# Fitting a minibinder to the sheet of a SnoaL-like protein

How does a small protein grip a surface where oily and charged side chains sit side by side? Covering the oily ones can pay, but a charge shut away from water usually needs a partner. The target, a SnoaL-like protein from Microbacterium agarici, poses this problem on a site made mostly of β-strands.

Target sequence: MEINLPSDCGNAPRTIIVGEFVAKWAQGESDAVAEWLADEARWSIVGEGTHLGPRGSREAIPRITAERLDVLSIVAHGRFASCDGYLEAGTTRIAFSHVFRFAGASKSAKVAELRTYLVQTS

Starting minibinder, 66 residues: SPDEYLGTFTAEVDGKLLVIVFLRDENGRFVADVLYEEDGRLRIFRVEVESPGDHEAAIEAWRASR

No binder here has been made or tested; all structures and outcomes are computed. Each round is compared with the reference, the best design so far.

## 1. Val21→Met + Leu42→Tyr

Is Val21→Met + Leu42→Tyr predicted to raise binding? No, it lowers it sharply.

In the binder, Val21 on strand 2 rests against the target's Tyr117, while Leu42 on strand 4 contacts the target's Phe80 and Glu113. The variant has no reliable bound structure. Both replacements are larger, so crowding is plausible, though either could be responsible.

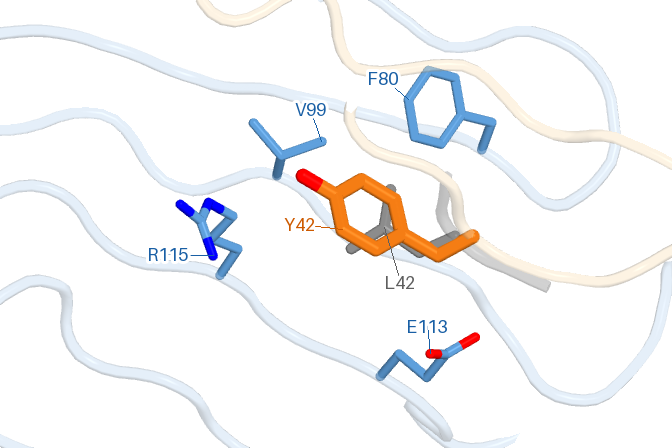
Leu42→Tyr overlaid on the reference pose near the target's Phe80, Val99, Glu113 and Arg115, with the old side chain gray, the new one orange and target residues blue. Throughout, dashed lines are the polar contacts of just the one model drawn; the text counts only contacts that most of the models share.

## 2. Val21→Ile + Glu37→Arg

Is Val21→Ile + Glu37→Arg expected to strengthen or weaken binding? To weaken it greatly.

Binder Glu37, on strand 3, lies against the target's Phe80 and Arg101. Arginine would bring a positive charge up to another, which may explain why no convincing complex forms. The added bulk at 21 could also contribute.

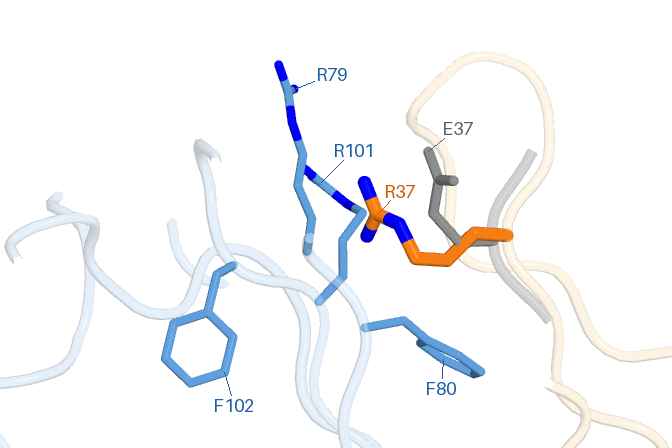
Glu37→Arg overlaid on the reference pose near the target's Arg79, Phe80 and Arg101.

## 3. Leu17→Arg + Leu23→His

Does Leu17→Arg + Leu23→His weaken predicted binding? Yes, severely.

On binder strand 2, Leu17 covers the target's Val75, His77 and Phe80, and Leu23 meets its Tyr117. With both made polar, the binder's placement becomes uncertain. Losing oily cover is a likely cause, at one position or both.

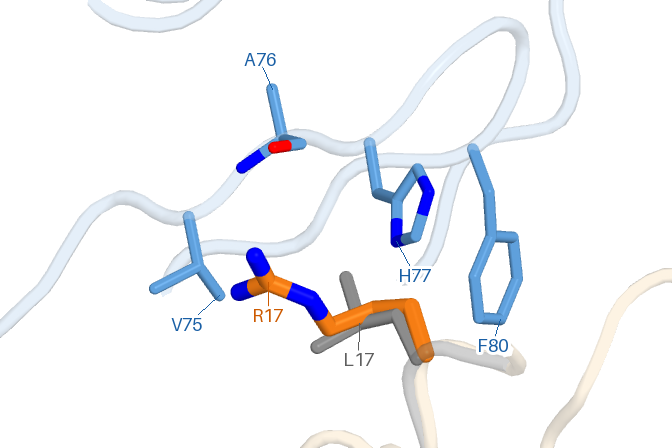
Leu17→Arg overlaid on the reference pose near the target's Val75, His77 and Phe80.

## 4. Leu42→Lys

Up, down or flat: where does Leu42→Lys send predicted binding? Far down.

Leucine lies against the target's Phe80 and hydrogen-bonds through its backbone to Glu113. Lysine might seem a good partner for that glutamate, yet no dependable pose remains. The spot apparently needs a compact hydrophobic side chain more than a charge.

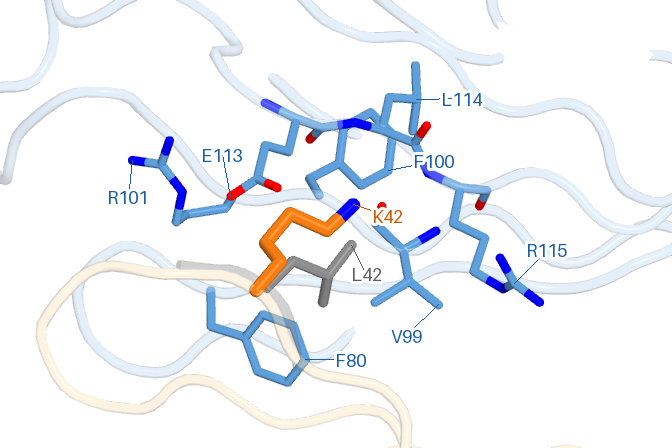
Leu42→Lys overlaid on the reference pose near the target's Phe80, Val99, Arg101 and Glu113.

## 5. Leu17→His + Leu35→Tyr

Does Leu17→His + Leu35→Tyr raise modelled binding? It doesn't; it lowers it steeply.

Binder Leu35, on strand 3, sits among the target's Val99, Arg115 and Tyr117. Tyrosine may be too large there, and histidine at 17 may cover Val75 and Phe80 poorly. The variant yields no trustworthy structure to check either idea against.

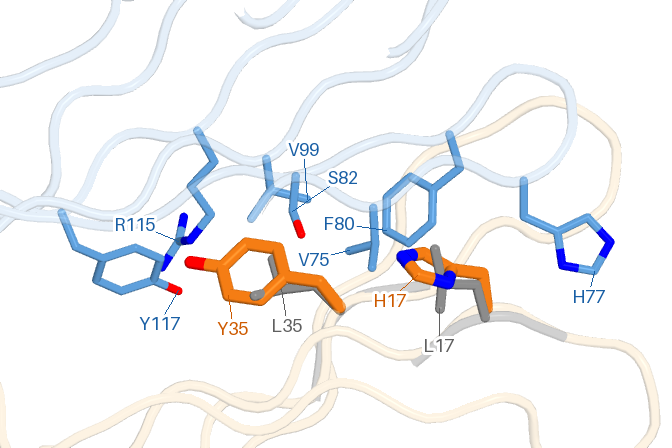
Leu17→His + Leu35→Tyr overlaid on the reference pose near the target's Val75, His77, Phe80, Val99, Arg115 and Tyr117.

## 6. Leu23→Pro + Tyr36→Phe

Is binding predicted to be stronger or weaker with Leu23→Pro + Tyr36→Phe? Much weaker.

Binder Leu23 leans on the target's Tyr117, whereas Tyr36, on strand 3, only grazes Phe80. No clear binding arrangement emerges after the change. Proline lacks the backbone NH used in strand pairing, making it the likelier, though unproven, culprit.

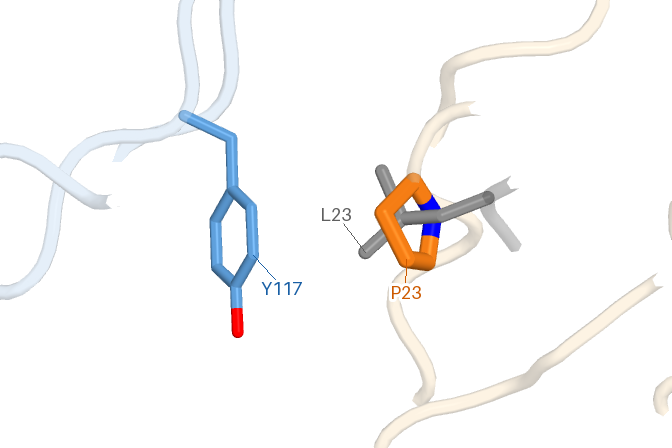
Leu23→Pro beside the target's Tyr117.

## 7. Leu42→Gln

Does Leu42→Gln weaken computed binding? Yes, by a wide margin.

Glutamine is uncharged and near leucine in size, but it too leaves the binder without a credible pose. Together with lysine, this suggests that a polar tip is a poor replacement for leucine's contact with the target's Phe80.

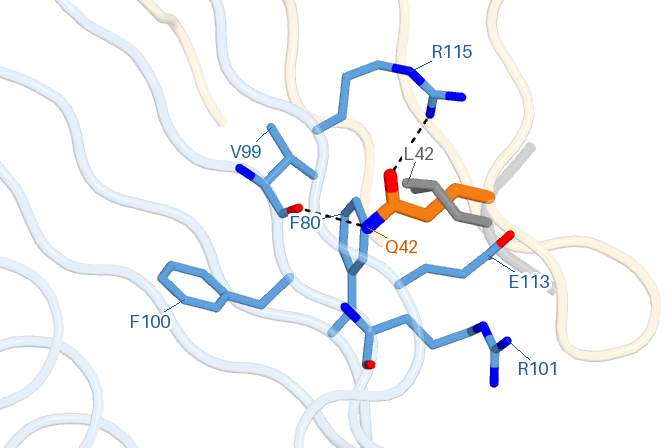
Leu42→Gln near the target's Phe80, Val99, Arg101 and Glu113.

## 8. Val21→Ile + Leu35→Trp

Does predicted binding go up, go down or stay flat with Val21→Ile + Leu35→Trp? It goes down a long way.

Both binder positions touch the target's Tyr117, and both grow. The complex can no longer be modelled with confidence. Crowding around that ring would fit the earlier rounds, although neither substitution is tested alone.

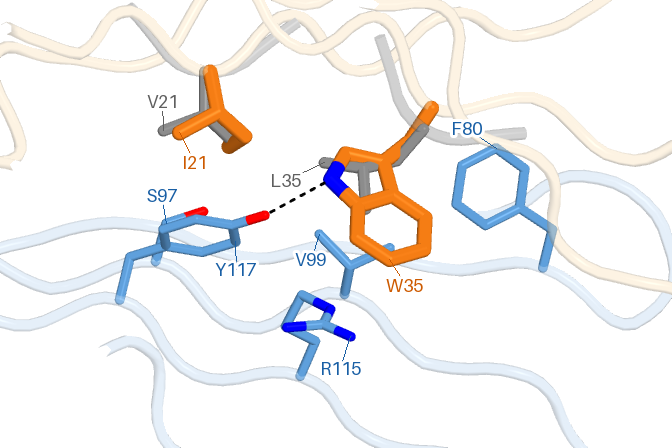
Val21→Ile + Leu35→Trp near the target's Val99, Arg115 and Tyr117.

## 9. Tyr36→Ser

Is Tyr36→Ser expected to raise binding? It is.

Serine, like tyrosine, merely brushes the target's Phe80, and binder Val19 even loses contact with Val99. The contacts do not explain the gain. Ser36 is carried into the new reference.

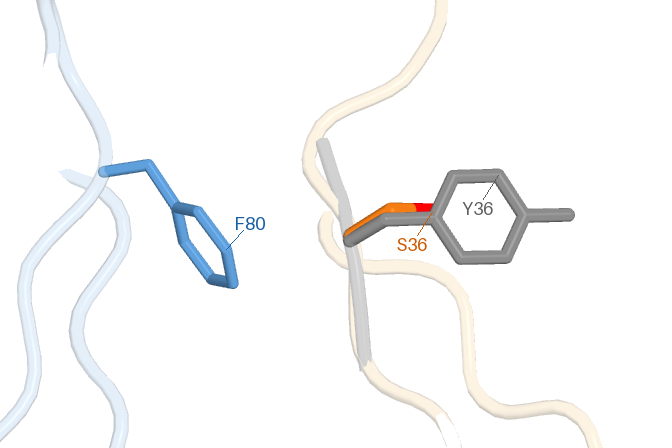
Tyr36→Ser near the target's Phe80.

## 10. Glu37→Asp + Leu42→Ile

Is Glu37→Asp + Leu42→Ile predicted to strengthen or weaken binding? To strengthen it.

The shorter Asp37 keeps glutamate's contacts and adds a salt bridge to the target's Arg101. Ile42 retains Phe80 and Glu113 while also reaching Val99, Arg101, Leu114 and Arg115, with a new backbone hydrogen bond to Arg115. Isoleucine stays hydrophobic, and its β-branched shape suits a strand.

Elsewhere, binder Gly15 gains a backbone hydrogen bond to the target's His77 and Val19 regains Val99, though Asp33 loses its salt bridge to Arg115. The substitutions share the credit, and both join the reference.

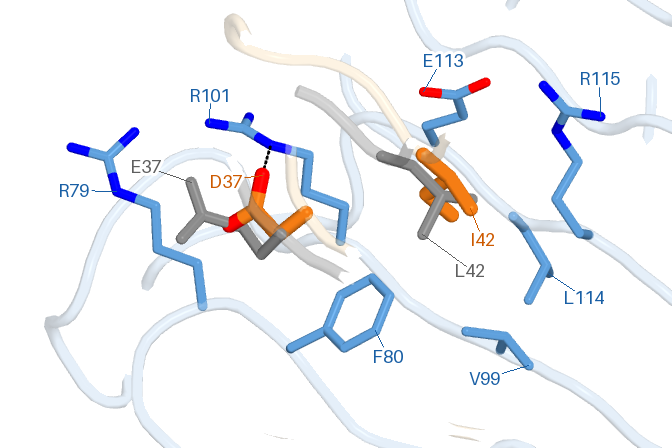
Glu37→Asp + Leu42→Ile among the target's Phe80, Val99, Arg101, Glu113 and Arg115.

## 11. Arg43→Lys

Does Arg43→Lys weaken binding? No, predicted binding looks about the same.

Neither side chain at this strand 4 position holds a lasting contact with the target, and the charge is conserved. The reference keeps Arg43.

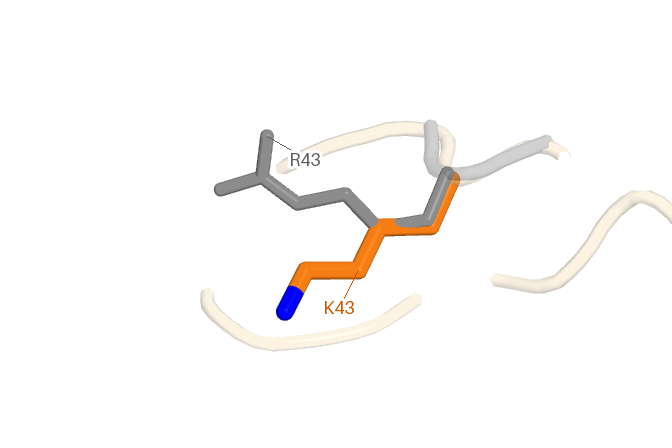
Arg43→Lys, with no target residue close enough to draw.

## 12. Tyr5→Met + Arg41→Ala

Up, down or flat: how does Tyr5→Met + Arg41→Ala affect modelled binding? Down, heavily.

On binder strand 1, Met5 keeps tyrosine's contacts with the target's Ala95 and Val119 and adds Phe96 and Ser97. On strand 4, alanine removes Arg41's salt bridge to the target's Glu113, along with its proximity to the like-charged target residues Arg42 and Arg115. Binder Ile42 also slips off Leu114. Losing the ring, the salt bridge or both may outweigh the new contacts.

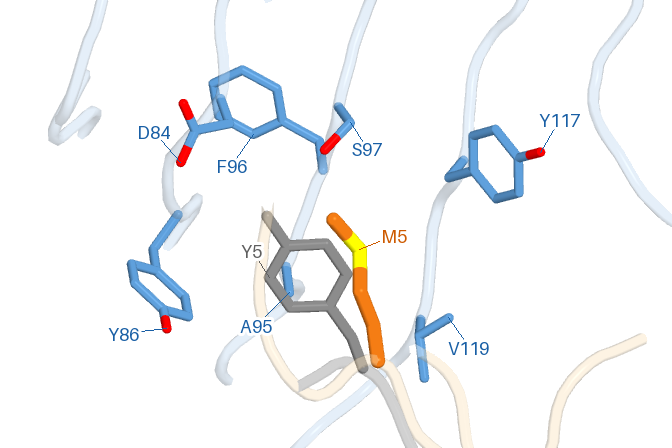
Tyr5→Met near the target's Ala95, Phe96, Ser97 and Val119.

## 13. Pro2→His + Tyr5→Leu

Does Pro2→His + Tyr5→Leu raise predicted binding? No, it lowers it greatly.

Binder Pro2, in a loop, just skims the target's Val119, and histidine makes no steady contact. Leu5 keeps Ala95 and Val119 and adds Phe96 and Tyr117, while binder Leu17 loses Ala76 and Ile42 loses Leu114. Two different aliphatic replacements now hint that tyrosine matters, but each comes with a second substitution.

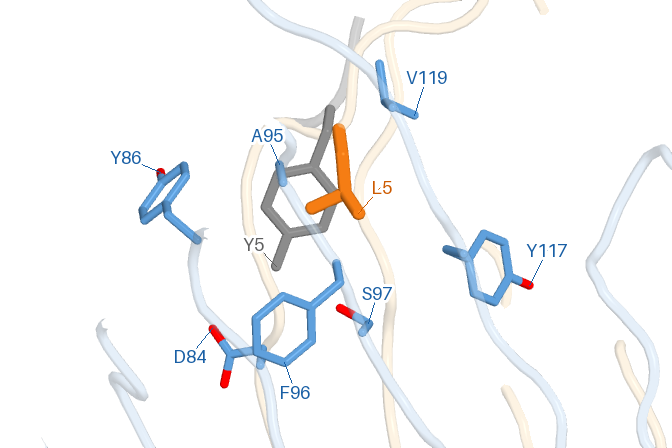
Tyr5→Leu near the target's Ala95, Phe96, Tyr117 and Val119.

## 14. Val21→Leu

Should we expect Val21→Leu to strengthen or weaken binding? The prediction is a large weakening.

Leucine still meets the target's Tyr117 and now reaches Ser97, but binder Thr8 loses its hydrogen bond to that serine. The extra bulk may disturb this polar pairing. A tight space at 21 would also fit the paired methionine and isoleucine results.

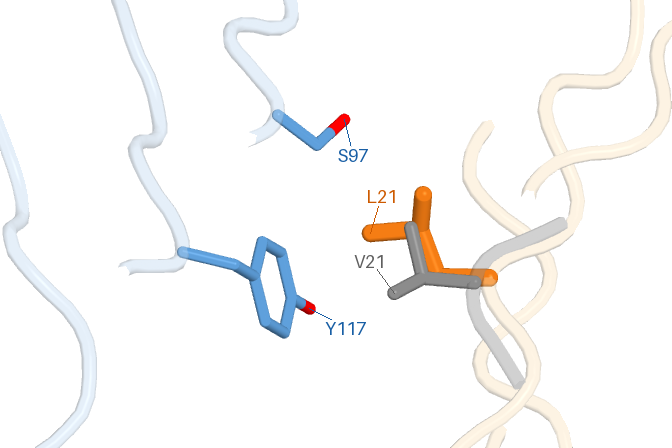
Val21→Leu beside the target's Ser97 and Tyr117.

## 15. Leu35→Asn + Ile44→Thr

Does Leu35→Asn + Ile44→Thr weaken binding? No, it is predicted to strengthen it.

Both old side chains offer the target's Arg115 only nonpolar contact. Asn35 still touches Val99 but hydrogen-bonds to Arg115 and Tyr117. Thr44, on strand 4, stays against Arg115 and adds another hydrogen bond. Small polar groups probably satisfy this arginine without the bulk of tyrosine or tryptophan at 35.

Binder Asp33 recovers its salt bridge to Arg115 and Tyr5 gains a hydrogen bond to the target's Asp84, although Ile42 loses its backbone bond to Arg115. The two substitutions, whose effects cannot be separated, both enter the reference.

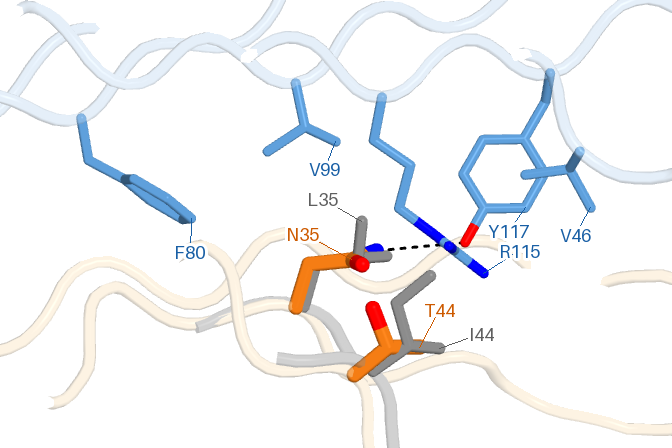
Leu35→Asn + Ile44→Thr near the target's Val99, Arg115 and Tyr117.

## 16. Val19→Leu

Is computed binding up, down or flat with Val19→Leu? Down.

On binder strand 2, valine touches the target's Phe80, Ser82 and Val99; leucine keeps only Ser82. The binder's hydrogen bonds from Thr8 to Ser97 and from Gly15 to His77 disappear, as does Leu17's contact with Ala76. The longer side chain seems to unsettle its neighbors' fit, so Val19 stays.

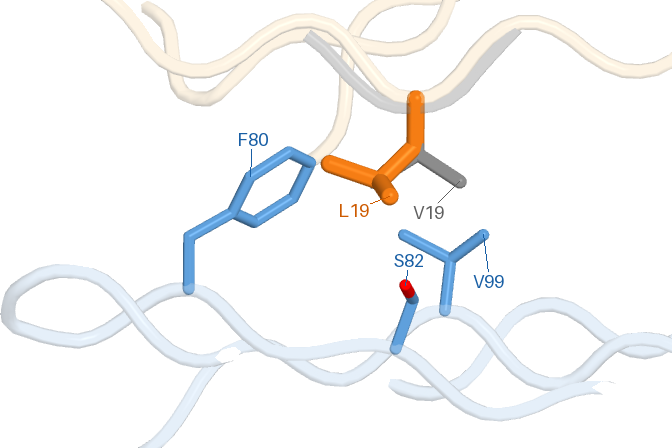
Val19→Leu near the target's Phe80, Ser82 and Val99.

## What this target wants

The best design comes from round 15 and carries Leu35→Asn + Tyr36→Ser + Glu37→Asp + Leu42→Ile + Ile44→Thr. Its interface is modelled confidently, and its predicted binding is far better than the starting design's.

Final sequence: SPDEYLGTFTAEVDGKLLVIVFLRDENGRFVADVNSDEDGRIRTFRVEVESPGDHEAAIEAWRASR

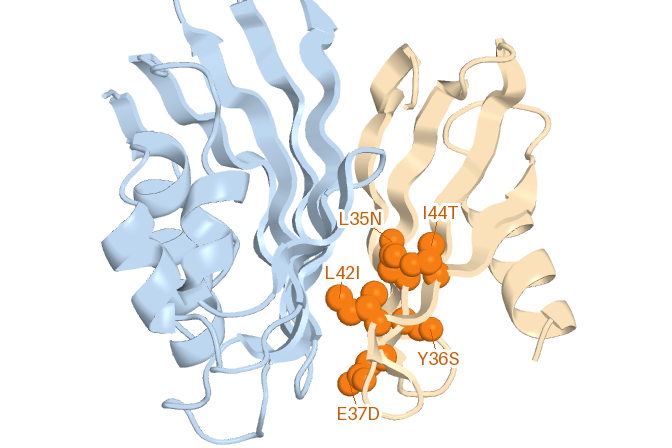
The final complex, with the target pale blue, the binder pale orange and side chains that differ from the start as orange spheres.

The predictions favor closely fitted hydrophobic residues around the target's Val75, Phe80 and Val99, supplied by binder Leu17, Val19 and Ile42. Against its Tyr117, they favor keeping binder Val21 and probably Leu23.

For the target's charges, they favor short polar partners: binder Asp37 for Arg101, and Asp33, Asn35 and Thr44 for Arg115. Binder Tyr5, Thr8 and Arg41 appear worth keeping for the target's Asp84, Ser97 and Glu113, respectively. Serine is preferred to tyrosine at 36, for unclear reasons.

The clearest things to avoid are lysine or glutamine at binder position 42 and leucine at 19 or 21. Paired substitutions argue more tentatively against polar residues at 17, proline at 23, large rings at 35 and a positive charge at 37.